Student: The target is a glyoxalase/fosfomycin resistance/dioxygenase domain-containing protein from Eubacteriales: MEFMIQLYVSNAEEAIALYKEAFDAELKCIDYTPERTVLHSEIEAYGQKIAIATAEDTPVTGTVFQIDVKMKKEEDVRRAYEILKEDSVVNVPLGPCFFSPCMVDFVDKFKVRWCLFVI

The starting binder is an antibody Fv: VH: EVQLVESGGGLVQPGGSLRLSCAASGFTFSRYFMHWVRQAPGKGLEWVAYILPADGYAYYADSVKGRFTISADTSKNTAYLQMNSLRAEDTAVYYCARQPFSIKHRGLDYWGQGTLVTVSS VL: DIQMTQSPSSLSASVGDRVTITCRASQSIDSDLAWYQQKPGKAPKLLIYSASSLQSGVPSRFSGSRSGTDFTLTISSLQPEDFATYYCQQGDSNPDTFGQGTKVEIK

A model of the two together, with the target as the first chain:
Amino acid sequence: MEFMIQLYVSNAEEAIALYKEAFDAELKCIDYTPERTVLHSEIEAYGQKIAIATAEDTPVTGTVFQIDVKMKKEEDVRRAYEILKEDSVVNVPLGPCFFSPCMVDFVDKFKVRWCLFVI
Amino acid sequence: EVQLVESGGGLVQPGGSLRLSCAASGFTFSRYFMHWVRQAPGKGLEWVAYILPADGYAYYADSVKGRFTISADTSKNTAYLQMNSLRAEDTAVYYCARQPFSIKHRGLDYWGQGTLVTVSS
Amino acid sequence: DIQMTQSPSSLSASVGDRVTITCRASQSIDSDLAWYQQKPGKAPKLLIYSASSLQSGVPSRFSGSRSGTDFTLTISSLQPEDFATYYCQQGDSNPDTFGQGTKVEIK
């Protein structure tokens, strides 16, 4: 059994491009609707996939869910956040915390909530 | 197209200071980790420090920690190495180098020509 | 700090020879290993990154491989321009560290 996160965002092609850069990911597949929105896509980083599709409604950030990304080095956290930080809302600023020498918790421009960190 | 040009090397007495510059062009400077690597005459390569210009995060080799400060000015696309309390063993050619914009790539894809620092009485 | 031990420290070879240089890490570094070529008076040039990925513009006679903590640079058919010193470098853990170098000379 394997789990995969499915993201629904207002501009899926822009989100795919941004997440590919932030996580050095590879686009594995993409399918379009007749209206040229993204019906389904998958990006892969370090053997793990995230699915991305165009939202039918305006996306909102809920209170139940966030994506935690455990990264290898502080430089990876800082690079990914530099890419994702534009038009974001920061919950916990980039820096040390009780469980990590370098973490950031934020909501990106697509309303996806991330926690990027190292151990 | 990518270019890195070091400057600021020279002769200095022990205990002295120098500031090296690495002028960068041909890429989005603020996003790439910039490294300093040195090579003593007839010896191998020794890593010195790196910086992410966008946020100022830096890391140093133990041999230079407390004496050297790496910095960056994103408005000038330039990285700097402030070297204080210089010792004879700091005599080397100092290279600046760029780390690619990739988490899978930990190597240094572009290097400057180097600038010589000589620490001698 | 992770120690990177290269062998041999030098070797002599003829044009057309197959050349193999090894680099051993003192602990696991995954595939975070790069190979550089340096000619006298010049800056190092990246050849291989991620243990086995060929840098753009580098001839295909260069290849890299990994077995555990042992890493190998191979030149399949040595050319006159390949006489140089070669360095490995790990980027898995700070501080970055280099091997001591391997000088490849004309026999």
């Amino acid at each position: 059994m394997e789990f995969m996160i499915q993201l629904y965002v207002s501009n899926a092609e822009e989100a795919i491009a941004l997440y590919k850069e932030a996580f050095d990911a590879e686009l594995k597949c993409i399918d379009y609707t007749p209206e040229r929105t993204v019906l389904h896509s998958e990006i892969e980083a370090y053997g793990q996939k995230i699915a991305i599709a165009t939202a039918e409604d305006t996306p909102v950030t809920g209170t139940v869910f966030q994506i935690d990304v455990k990264m290898k080095k502080e430089e990876d956290v800082r690079r990914a956040y530099e890419i994702l930080k534009e038009d974001s809302v920061v919950n916990v600023p980039l820096g040390p915390c009780f469980f990590s020498p370098c973490m950031v918790d934020f909501v990106d421009k697509f309303k996806v909530r991330w926690c990027l960190f190292v151990i | 197209e990518v270019q890195l040009v070091e400057s600021g090397g020279g002769l200095v007495q022990p205990g002295g200071s120098l500031r090296l510059s690495c002028a960068a062009s041909g890429f989005t400077f603020s996003r790439y980790f910039m490294h300093w690597v040195r090579q003593a005459p007839g010896k191998g390569l020794e890593w010195v420090a790196y910086i992410l210009p966008a946020d100022g995060y830096a890391y140093y080799a133990d041999s230079v920690k407390g004496r050297f400060t790496i910095s960056a000015d994103t408005s000038k696309n330039t990285a700097y190495l402030q070297m204080n309390s210089l010792r004879a063993e700091d005599t080397a050619v100092y290279y600046c180098a760029r780390q690619p914009f990739s988490i899978k790539h930990r190597g240094l894809d572009y290097w400057g020509q180097g600038t010589l620092v000589t620490v001698s009485s | 700090d992770i120690q990177m031990t290269q062998s041999p420290s030098s070797l002599s070879a003829s044009v057309g020879d197959r050349v193999t240089i090894t680099c051993r890490a003192s602990q696991s570094i995954d595939s975070d290993l790069a190979w550089y070529q340096q000619k006298p008076g010049k800056a190092p040039k990246l050849l291989i990154y991620s243990a086995s990925s060929l840098q753009s513009g580098v001839p295909s006679r260069f290849s890299g491989s990994r077995s555990g903590t042992d890493f190998t640079l191979t030149i399949s058919s040595l050319q006159p321009e390949d006489f140089a010193t070669y360095y490995c470098q790990q980027g898995d853990s700070n501080p970055d560290t280099f091997g001591q170098g391997t000088k490849v000379e004309i026999k």

Where do they meet?

Tutor: All structures and binding outcomes here are computed predictions, not measurements. Numbering runs sequentially along each chain, without an antibody scheme. The heavy chain covers the target's helical residues from Glu74 to Ile83, and its third binding loop, CDR-H3, also reaches target Glu21, Asp24 and Tyr46. The light chain meets Lys72 and Lys73 in a target loop.

Student: Heavy-chain Leu52 in CDR-H2 rests against target Arg78, and heavy-chain Phe101 in CDR-H3 against target Glu21, Arg79 and Ile83. Is predicted binding preserved, improved or reduced after changing leucine 52 to methionine and phenylalanine 101 to leucine?

Tutor: Reduced, so the starting design remains the current lead. The variant has no reliable placement on the target. A more flexible side chain or a missing ring might loosen the fit, but their effects cannot be separated.

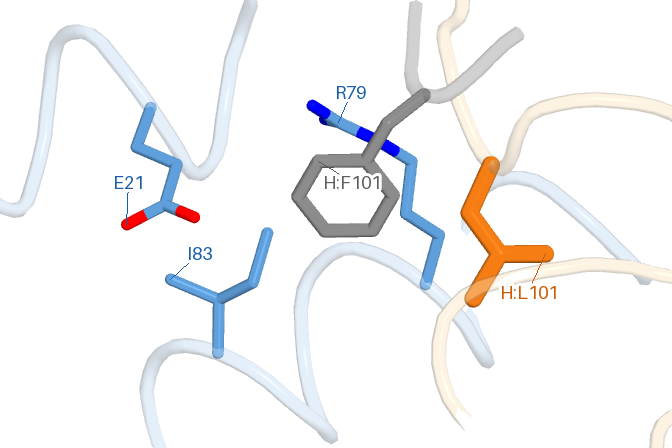
Heavy-chain phenylalanine 101 to leucine, with the old side chain gray, the new one orange, and target Glu21, Arg79 and Ile83 blue. Throughout, dashed lines are the polar contacts of just the one model drawn; the text goes by what most predictions agree on, which may be fewer bonds.

Student: Heavy-chain Ser102 and Lys104 in CDR-H3 both hydrogen-bond to target Asp24. What is the expected outcome of serine 102 to arginine with lysine 104 to arginine?

Tutor: Probably diminished binding. Arginine suits aspartate in principle, but no dependable arrangement emerges. The loop may struggle to accommodate the added bulk.

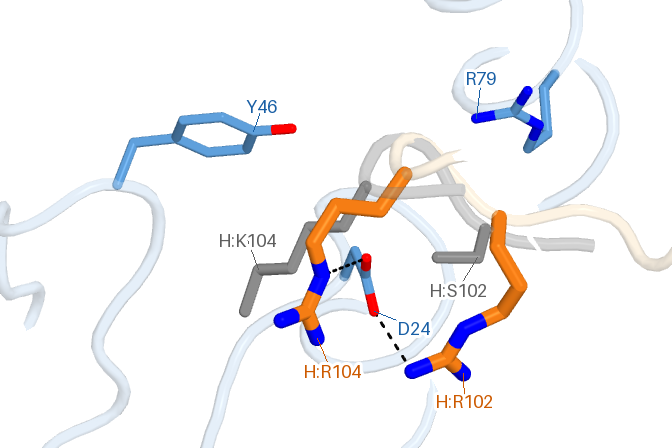
Heavy-chain serine 102 to arginine and lysine 104 to arginine, with target Asp24, Tyr46 and Arg79.

Student: Heavy-chain Asp55 in CDR-H2 forms a salt bridge with target Arg78, as light-chain Asp32 in CDR-L1 does with target Lys72. Does aspartate 55 to glutamate with aspartate 32 to lysine improve predicted binding?

Tutor: No, it is predicted to bind worse, and its contacts are uncertain. Repulsion between lysines is a plausible cause, though the longer glutamate could also contribute.

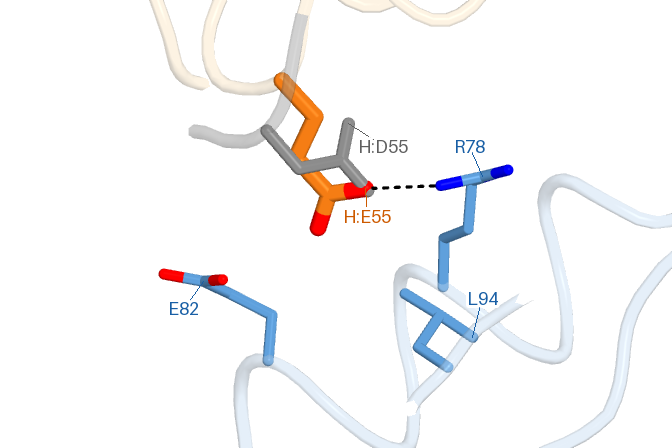
Heavy-chain aspartate 55 to glutamate, with target Arg78, Glu82 and Leu94.

Student: Take heavy-chain serine 102 to arginine alone, replacing that hydrogen-bond partner of target Asp24. Is modelled binding preserved, improved or reduced?

Tutor: Reduced, with no trustworthy picture of the complex. Offering an opposite charge seems insufficient in the loop as it stands.

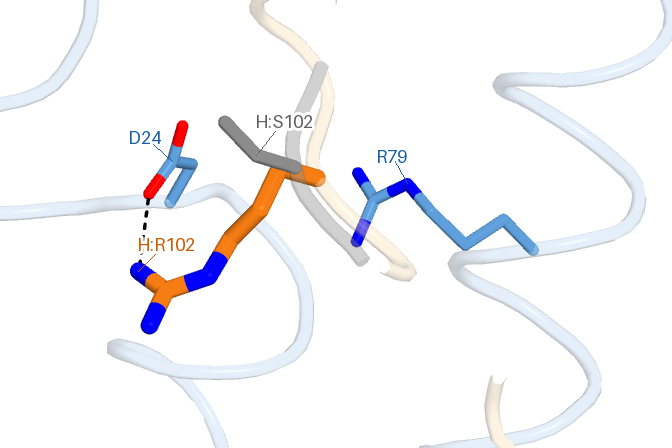
Heavy-chain serine 102 to arginine, with target Asp24 and Arg79.

Student: Heavy-chain Ile103 touches target Asp24, Tyr46, Asp76 and Arg79, and its backbone hydrogen-bonds to Asp24 and Tyr46. What is expected from isoleucine 103 to leucine, plus heavy-chain phenylalanine 101 to leucine beside target Ile83?

Tutor: Probably weaker binding. The new contacts cannot be assigned. Both edits keep hydrophobic character, which suggests that shape also matters in this loop.

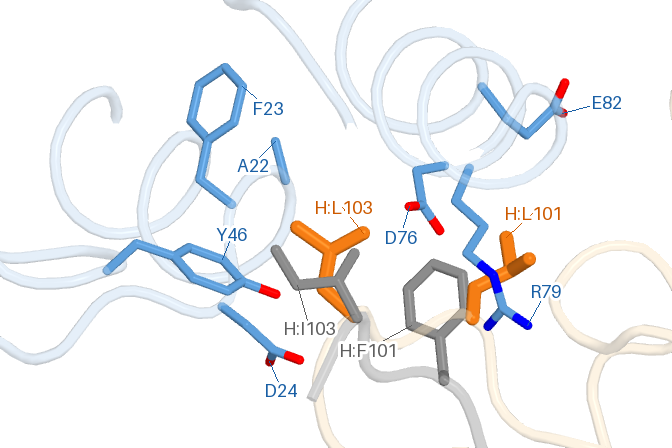
Heavy-chain isoleucine 103 to leucine and phenylalanine 101 to leucine, with target residues including Asp24, Tyr46 and Arg79.

Student: Heavy-chain Ser102 and Ile103 both contact target Asp24. Does serine 102 to arginine with isoleucine 103 to proline make a better predicted binder?

Tutor: Yes, predicted binding rises greatly, and this becomes the current lead. Arg102 forms a salt bridge with target Asp24. Pro103 gives up isoleucine's backbone hydrogen bonds and nestles against target Phe23, Asp24 and Arg79. Heavy-chain Tyr50 gains packing and a hydrogen bond with target Glu75, heavy-chain Phe101 trades target Glu21 for Glu82, and heavy-chain Arg106 stops leaning on target Lys73.

Since the arginine alone was unfavorable, proline may restrict the loop to a shape that positions it well. No variant shows what proline does alone.

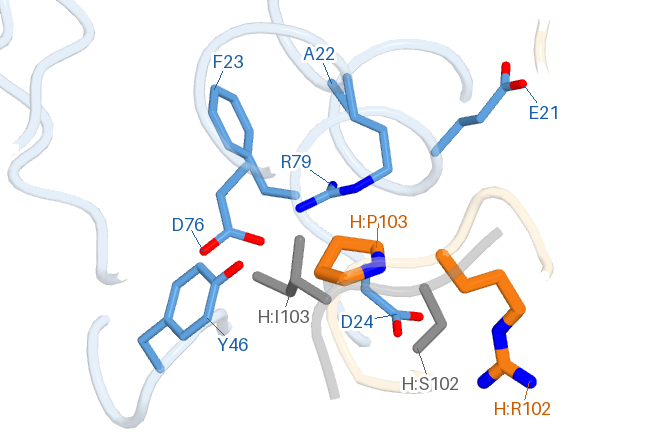
Heavy-chain serine 102 to arginine and isoleucine 103 to proline, with target residues including Phe23, Asp24 and Arg79.

Student: With both edits carried forward, heavy-chain Lys104 lies against target Asp24 and hydrogen-bonds to it through the backbone. Is predicted binding preserved, improved or reduced following lysine 104 to arginine?

Tutor: Greatly reduced, and the antibody has no clear docking position. The charge is unchanged, so arginine's broader tip may be the difficulty.

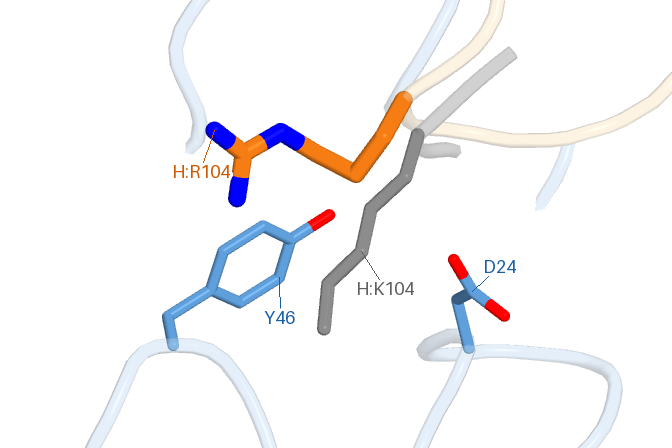
Heavy-chain lysine 104 to arginine, with target Asp24 and Tyr46.

Student: Heavy-chain Phe101 now covers target Arg79, Glu82 and Ile83. What is the expected outcome of phenylalanine 101 to leucine by itself?

Tutor: Probably much weaker binding. There is no reliable geometry to inspect, but this edit is isolated. Leucine likely cannot match the ring's broad, flat surface against the helix.

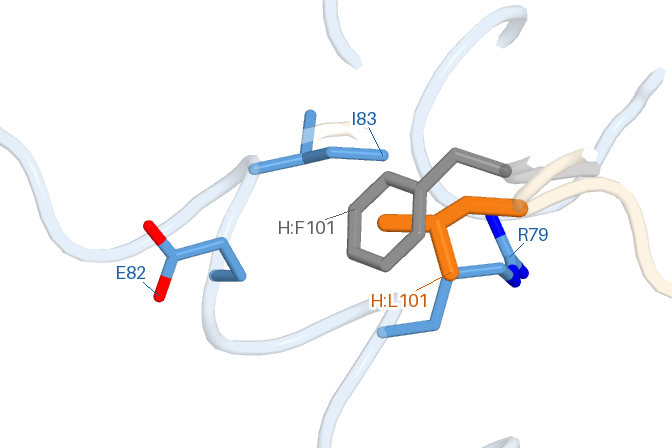
Heavy-chain phenylalanine 101 to leucine, with target Arg79, Glu82 and Ile83.

Student: In the current lead, heavy-chain Leu52 only grazes target Arg78, while light-chain Asp92 in CDR-L3 forms a salt bridge with target Lys72. Does leucine 52 to phenylalanine with aspartate 92 to glutamine help?

Tutor: No, it is predicted to bind far worse, with its placement unresolved. Glutamine removes a charge that complements the lysine, which may matter, though the added ring could share responsibility.

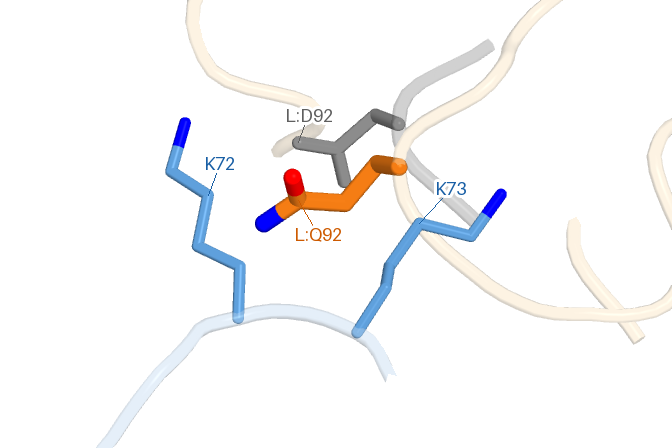
Light-chain aspartate 92 to glutamine, with target Lys72 and Lys73.

Student: The ring of heavy-chain Phe101 lies against positively charged target Arg79. Is computed binding preserved, improved or reduced following phenylalanine 101 to aspartate?

Tutor: Sharply reduced. Asp101 does form a salt bridge with target Arg79, but it sits near the like charge of target Glu21. Heavy-chain Pro103 also loses target Phe23, and heavy-chain Lys104 loses its backbone hydrogen bond to target Asp24. The charge pair apparently cannot repay the repulsion and lost packing.

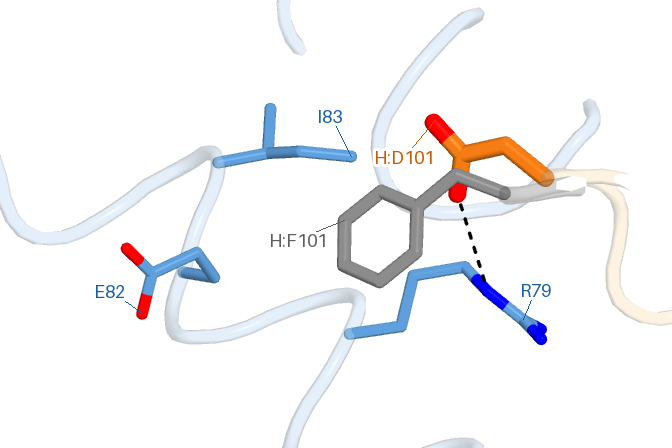
Heavy-chain phenylalanine 101 to aspartate, with target Arg79, Glu82 and Ile83.

Student: Return to the residues facing target Arg78 and Lys72. What is expected from heavy-chain leucine 52 to phenylalanine with light-chain aspartate 92 to phenylalanine?

Tutor: Probably diminished binding. Phe52 presses against target Arg78 and Glu82, while Phe92 touches target Lys72 without a salt bridge. Heavy-chain Arg106 regains packing with target Lys73, but heavy-chain Tyr50 and Pro103 lose target Glu75 and Phe23, respectively. Extra surface may not make up for the lost polar contacts. Both variants lacking light-chain Asp92 also carry heavy-chain Phe52, so neither position can be blamed alone.

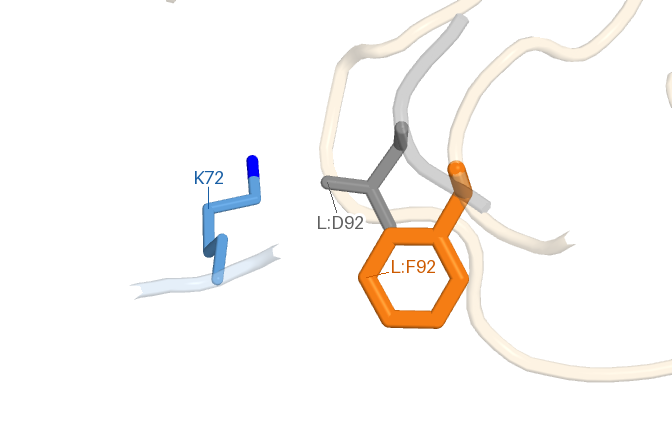
Light-chain aspartate 92 to phenylalanine, with target Lys72.

Student: Through their backbones, heavy-chain Lys104 hydrogen-bonds to target Asp24 and light-chain Gly91 in CDR-L3 to target Lys73. Does lysine 104 to tyrosine with glycine 91 to aspartate strengthen predicted binding?

Tutor: No, it falls steeply, and no convincing complex emerges. Tyrosine removes a positive charge near an acid, while replacing glycine may crowd or reshape its loop. Either could be responsible.

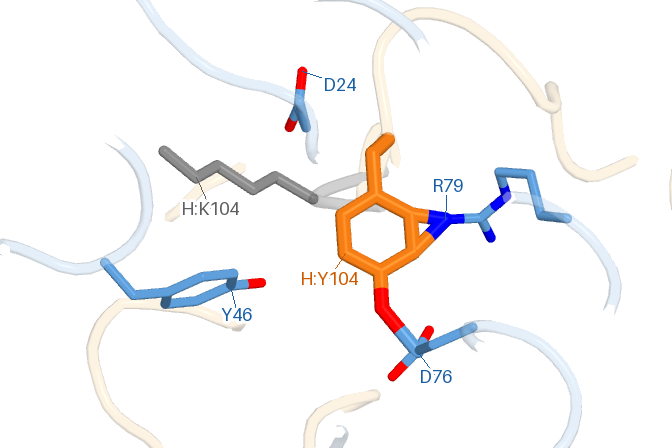
Heavy-chain lysine 104 to tyrosine, with target Asp24, Tyr46, Asp76 and Arg79.

Student: Heavy-chain Pro103 sits against target Phe23, Asp24 and Arg79, and light-chain Asn94 in CDR-L3 hydrogen-bonds to target Lys73. Is predicted binding preserved, improved or reduced after proline 103 to asparagine with asparagine 94 to glutamate?

Tutor: Greatly reduced, with contacts too uncertain to describe. That fits the idea of proline holding CDR-H3 in shape, although the glutamate's effect is not separated.

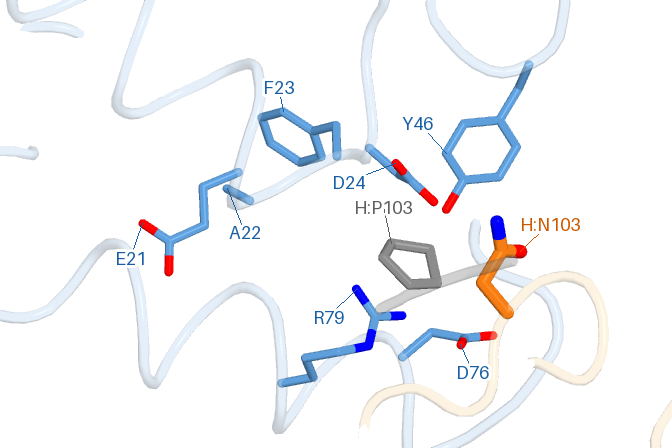
Heavy-chain proline 103 to asparagine, laid onto the current lead's pose, with target residues including Phe23, Asp24 and Arg79.

Student: Heavy-chain Gln99, at the start of CDR-H3, hydrogen-bonds to target Glu75. What is the expected outcome of glutamine 99 to arginine?

Tutor: Probably improved binding, and this variant becomes the current lead. Arg99 forms a salt bridge with target Glu75, and heavy-chain Phe101 gains a backbone hydrogen bond to target Arg79. These gains seem to outweigh the losses: packing of heavy-chain Tyr50 on target Glu75 and of heavy-chain Pro103 on target Phe23, and a salt bridge from light-chain Asp96 to target Lys73.

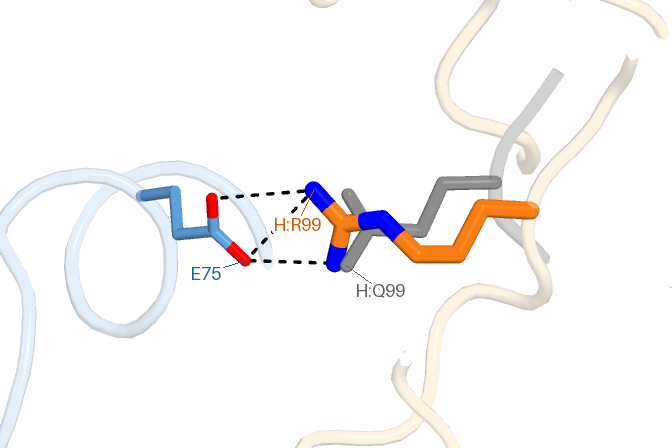
Heavy-chain glutamine 99 to arginine, with target Glu75.

Student: With that arginine kept, light-chain Asp30 and Asp32 in CDR-L1 both form salt bridges with target Lys72. Does aspartate 30 to glycine with aspartate 32 to asparagine improve things?

Tutor: No, it is modelled to bind worse. Gly30 makes no lasting contact, Asn32 only brushes target Lys72, and light-chain Asn94 loses its hydrogen bond to target Lys73. Heavy-chain Arg106 is no longer near the like charge of target Lys72, but that relief presumably counts for less than the missing salt bridges.

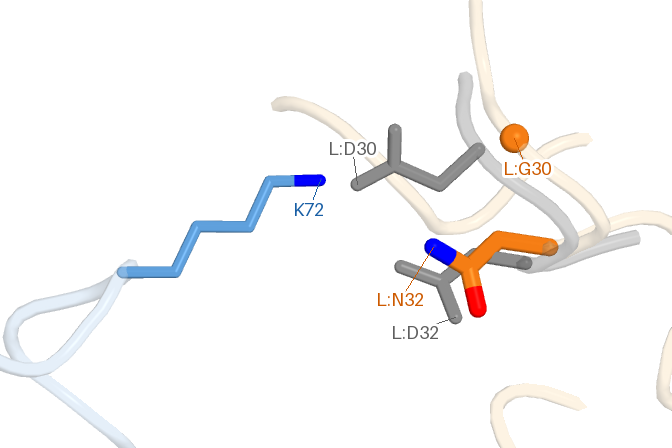
Light-chain aspartate 30 to glycine and aspartate 32 to asparagine, with target Lys72.

Student: Heavy-chain Ala54 in CDR-H2 touches target Glu82, and light-chain Asn94 hydrogen-bonds to target Lys73. Is predicted binding preserved, improved or reduced following alanine 54 to lysine with asparagine 94 to glutamine?

Tutor: Reduced. Lys54 keeps the packing and adds a salt bridge with target Glu82, and heavy-chain Arg106 is again clear of target Lys72. Gln94, however, merely skims target Lys73 and Glu75. The lost hydrogen bond may outweigh the gains, or restraining a flexible lysine may carry its own cost.

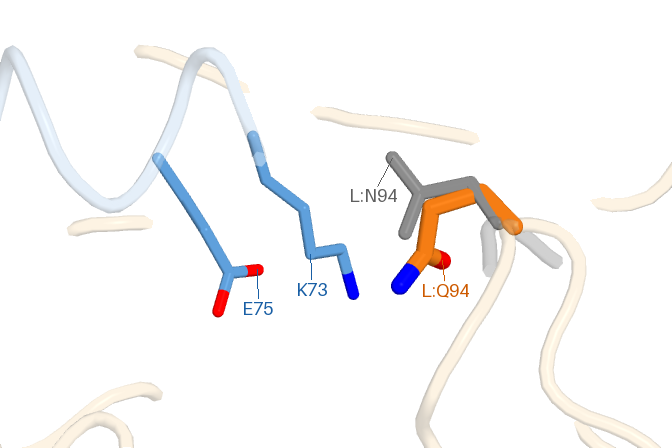
Light-chain asparagine 94 to glutamine, with target Lys73 and Glu75.

Student: Which design comes out best overall?

Tutor: The one with three heavy-chain edits: glutamine 99 to arginine, serine 102 to arginine and isoleucine 103 to proline. It is predicted to bind far better than the start, with moderate confidence in its interface. Its sequence is: VH: EVQLVESGGGLVQPGGSLRLSCAASGFTFSRYFMHWVRQAPGKGLEWVAYILPADGYAYYADSVKGRFTISADTSKNTAYLQMNSLRAEDTAVYYCARRPFRPKHRGLDYWGQGTLVTVSS VL: DIQMTQSPSSLSASVGDRVTITCRASQSIDSDLAWYQQKPGKAPKLLIYSASSLQSGVPSRFSGSRSGTDFTLTISSLQPEDFATYYCQQGDSNPDTFGQGTKVEIK

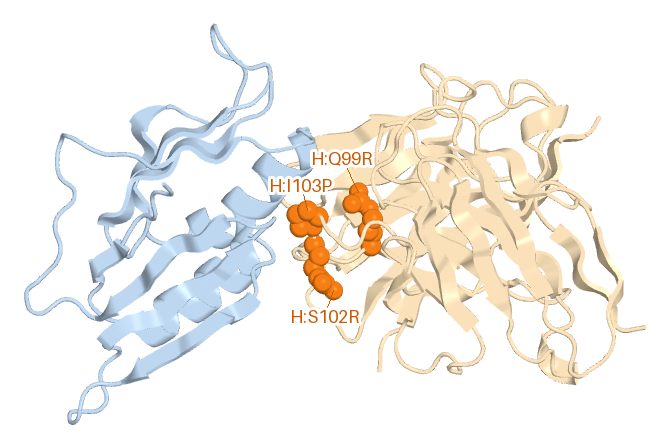
The whole final complex, with the target pale blue, the binder pale orange and the side chains that differ from the start as orange spheres.

Student: So what does this target want from a binder?

Tutor: The predictions favor matched charges on a well-shaped CDR-H3. Heavy-chain Arg99 and Arg106 meet the target's acidic Glu75 and Asp76 patch. Heavy-chain Arg102 pairs with target Asp24, but helps only alongside Pro103 among these variants. Heavy-chain position 101 favors an aromatic ring over target Arg79, Glu82 and Ile83, and heavy-chain position 104 favors lysine.

Around that loop, the predictions favor acidic light-chain Asp30, Asp32 and Asp92 at target Lys72, compact light-chain Gly91 and Asn94 at target Lys73, and heavy-chain Asp55 at target Arg78. Those preferences rest on paired edits and are less certain.

They argue against stripping the acids from around target Lys72, trading ring packing for a salt bridge, and assuming that a similar side chain is a safe swap in CDR-H3.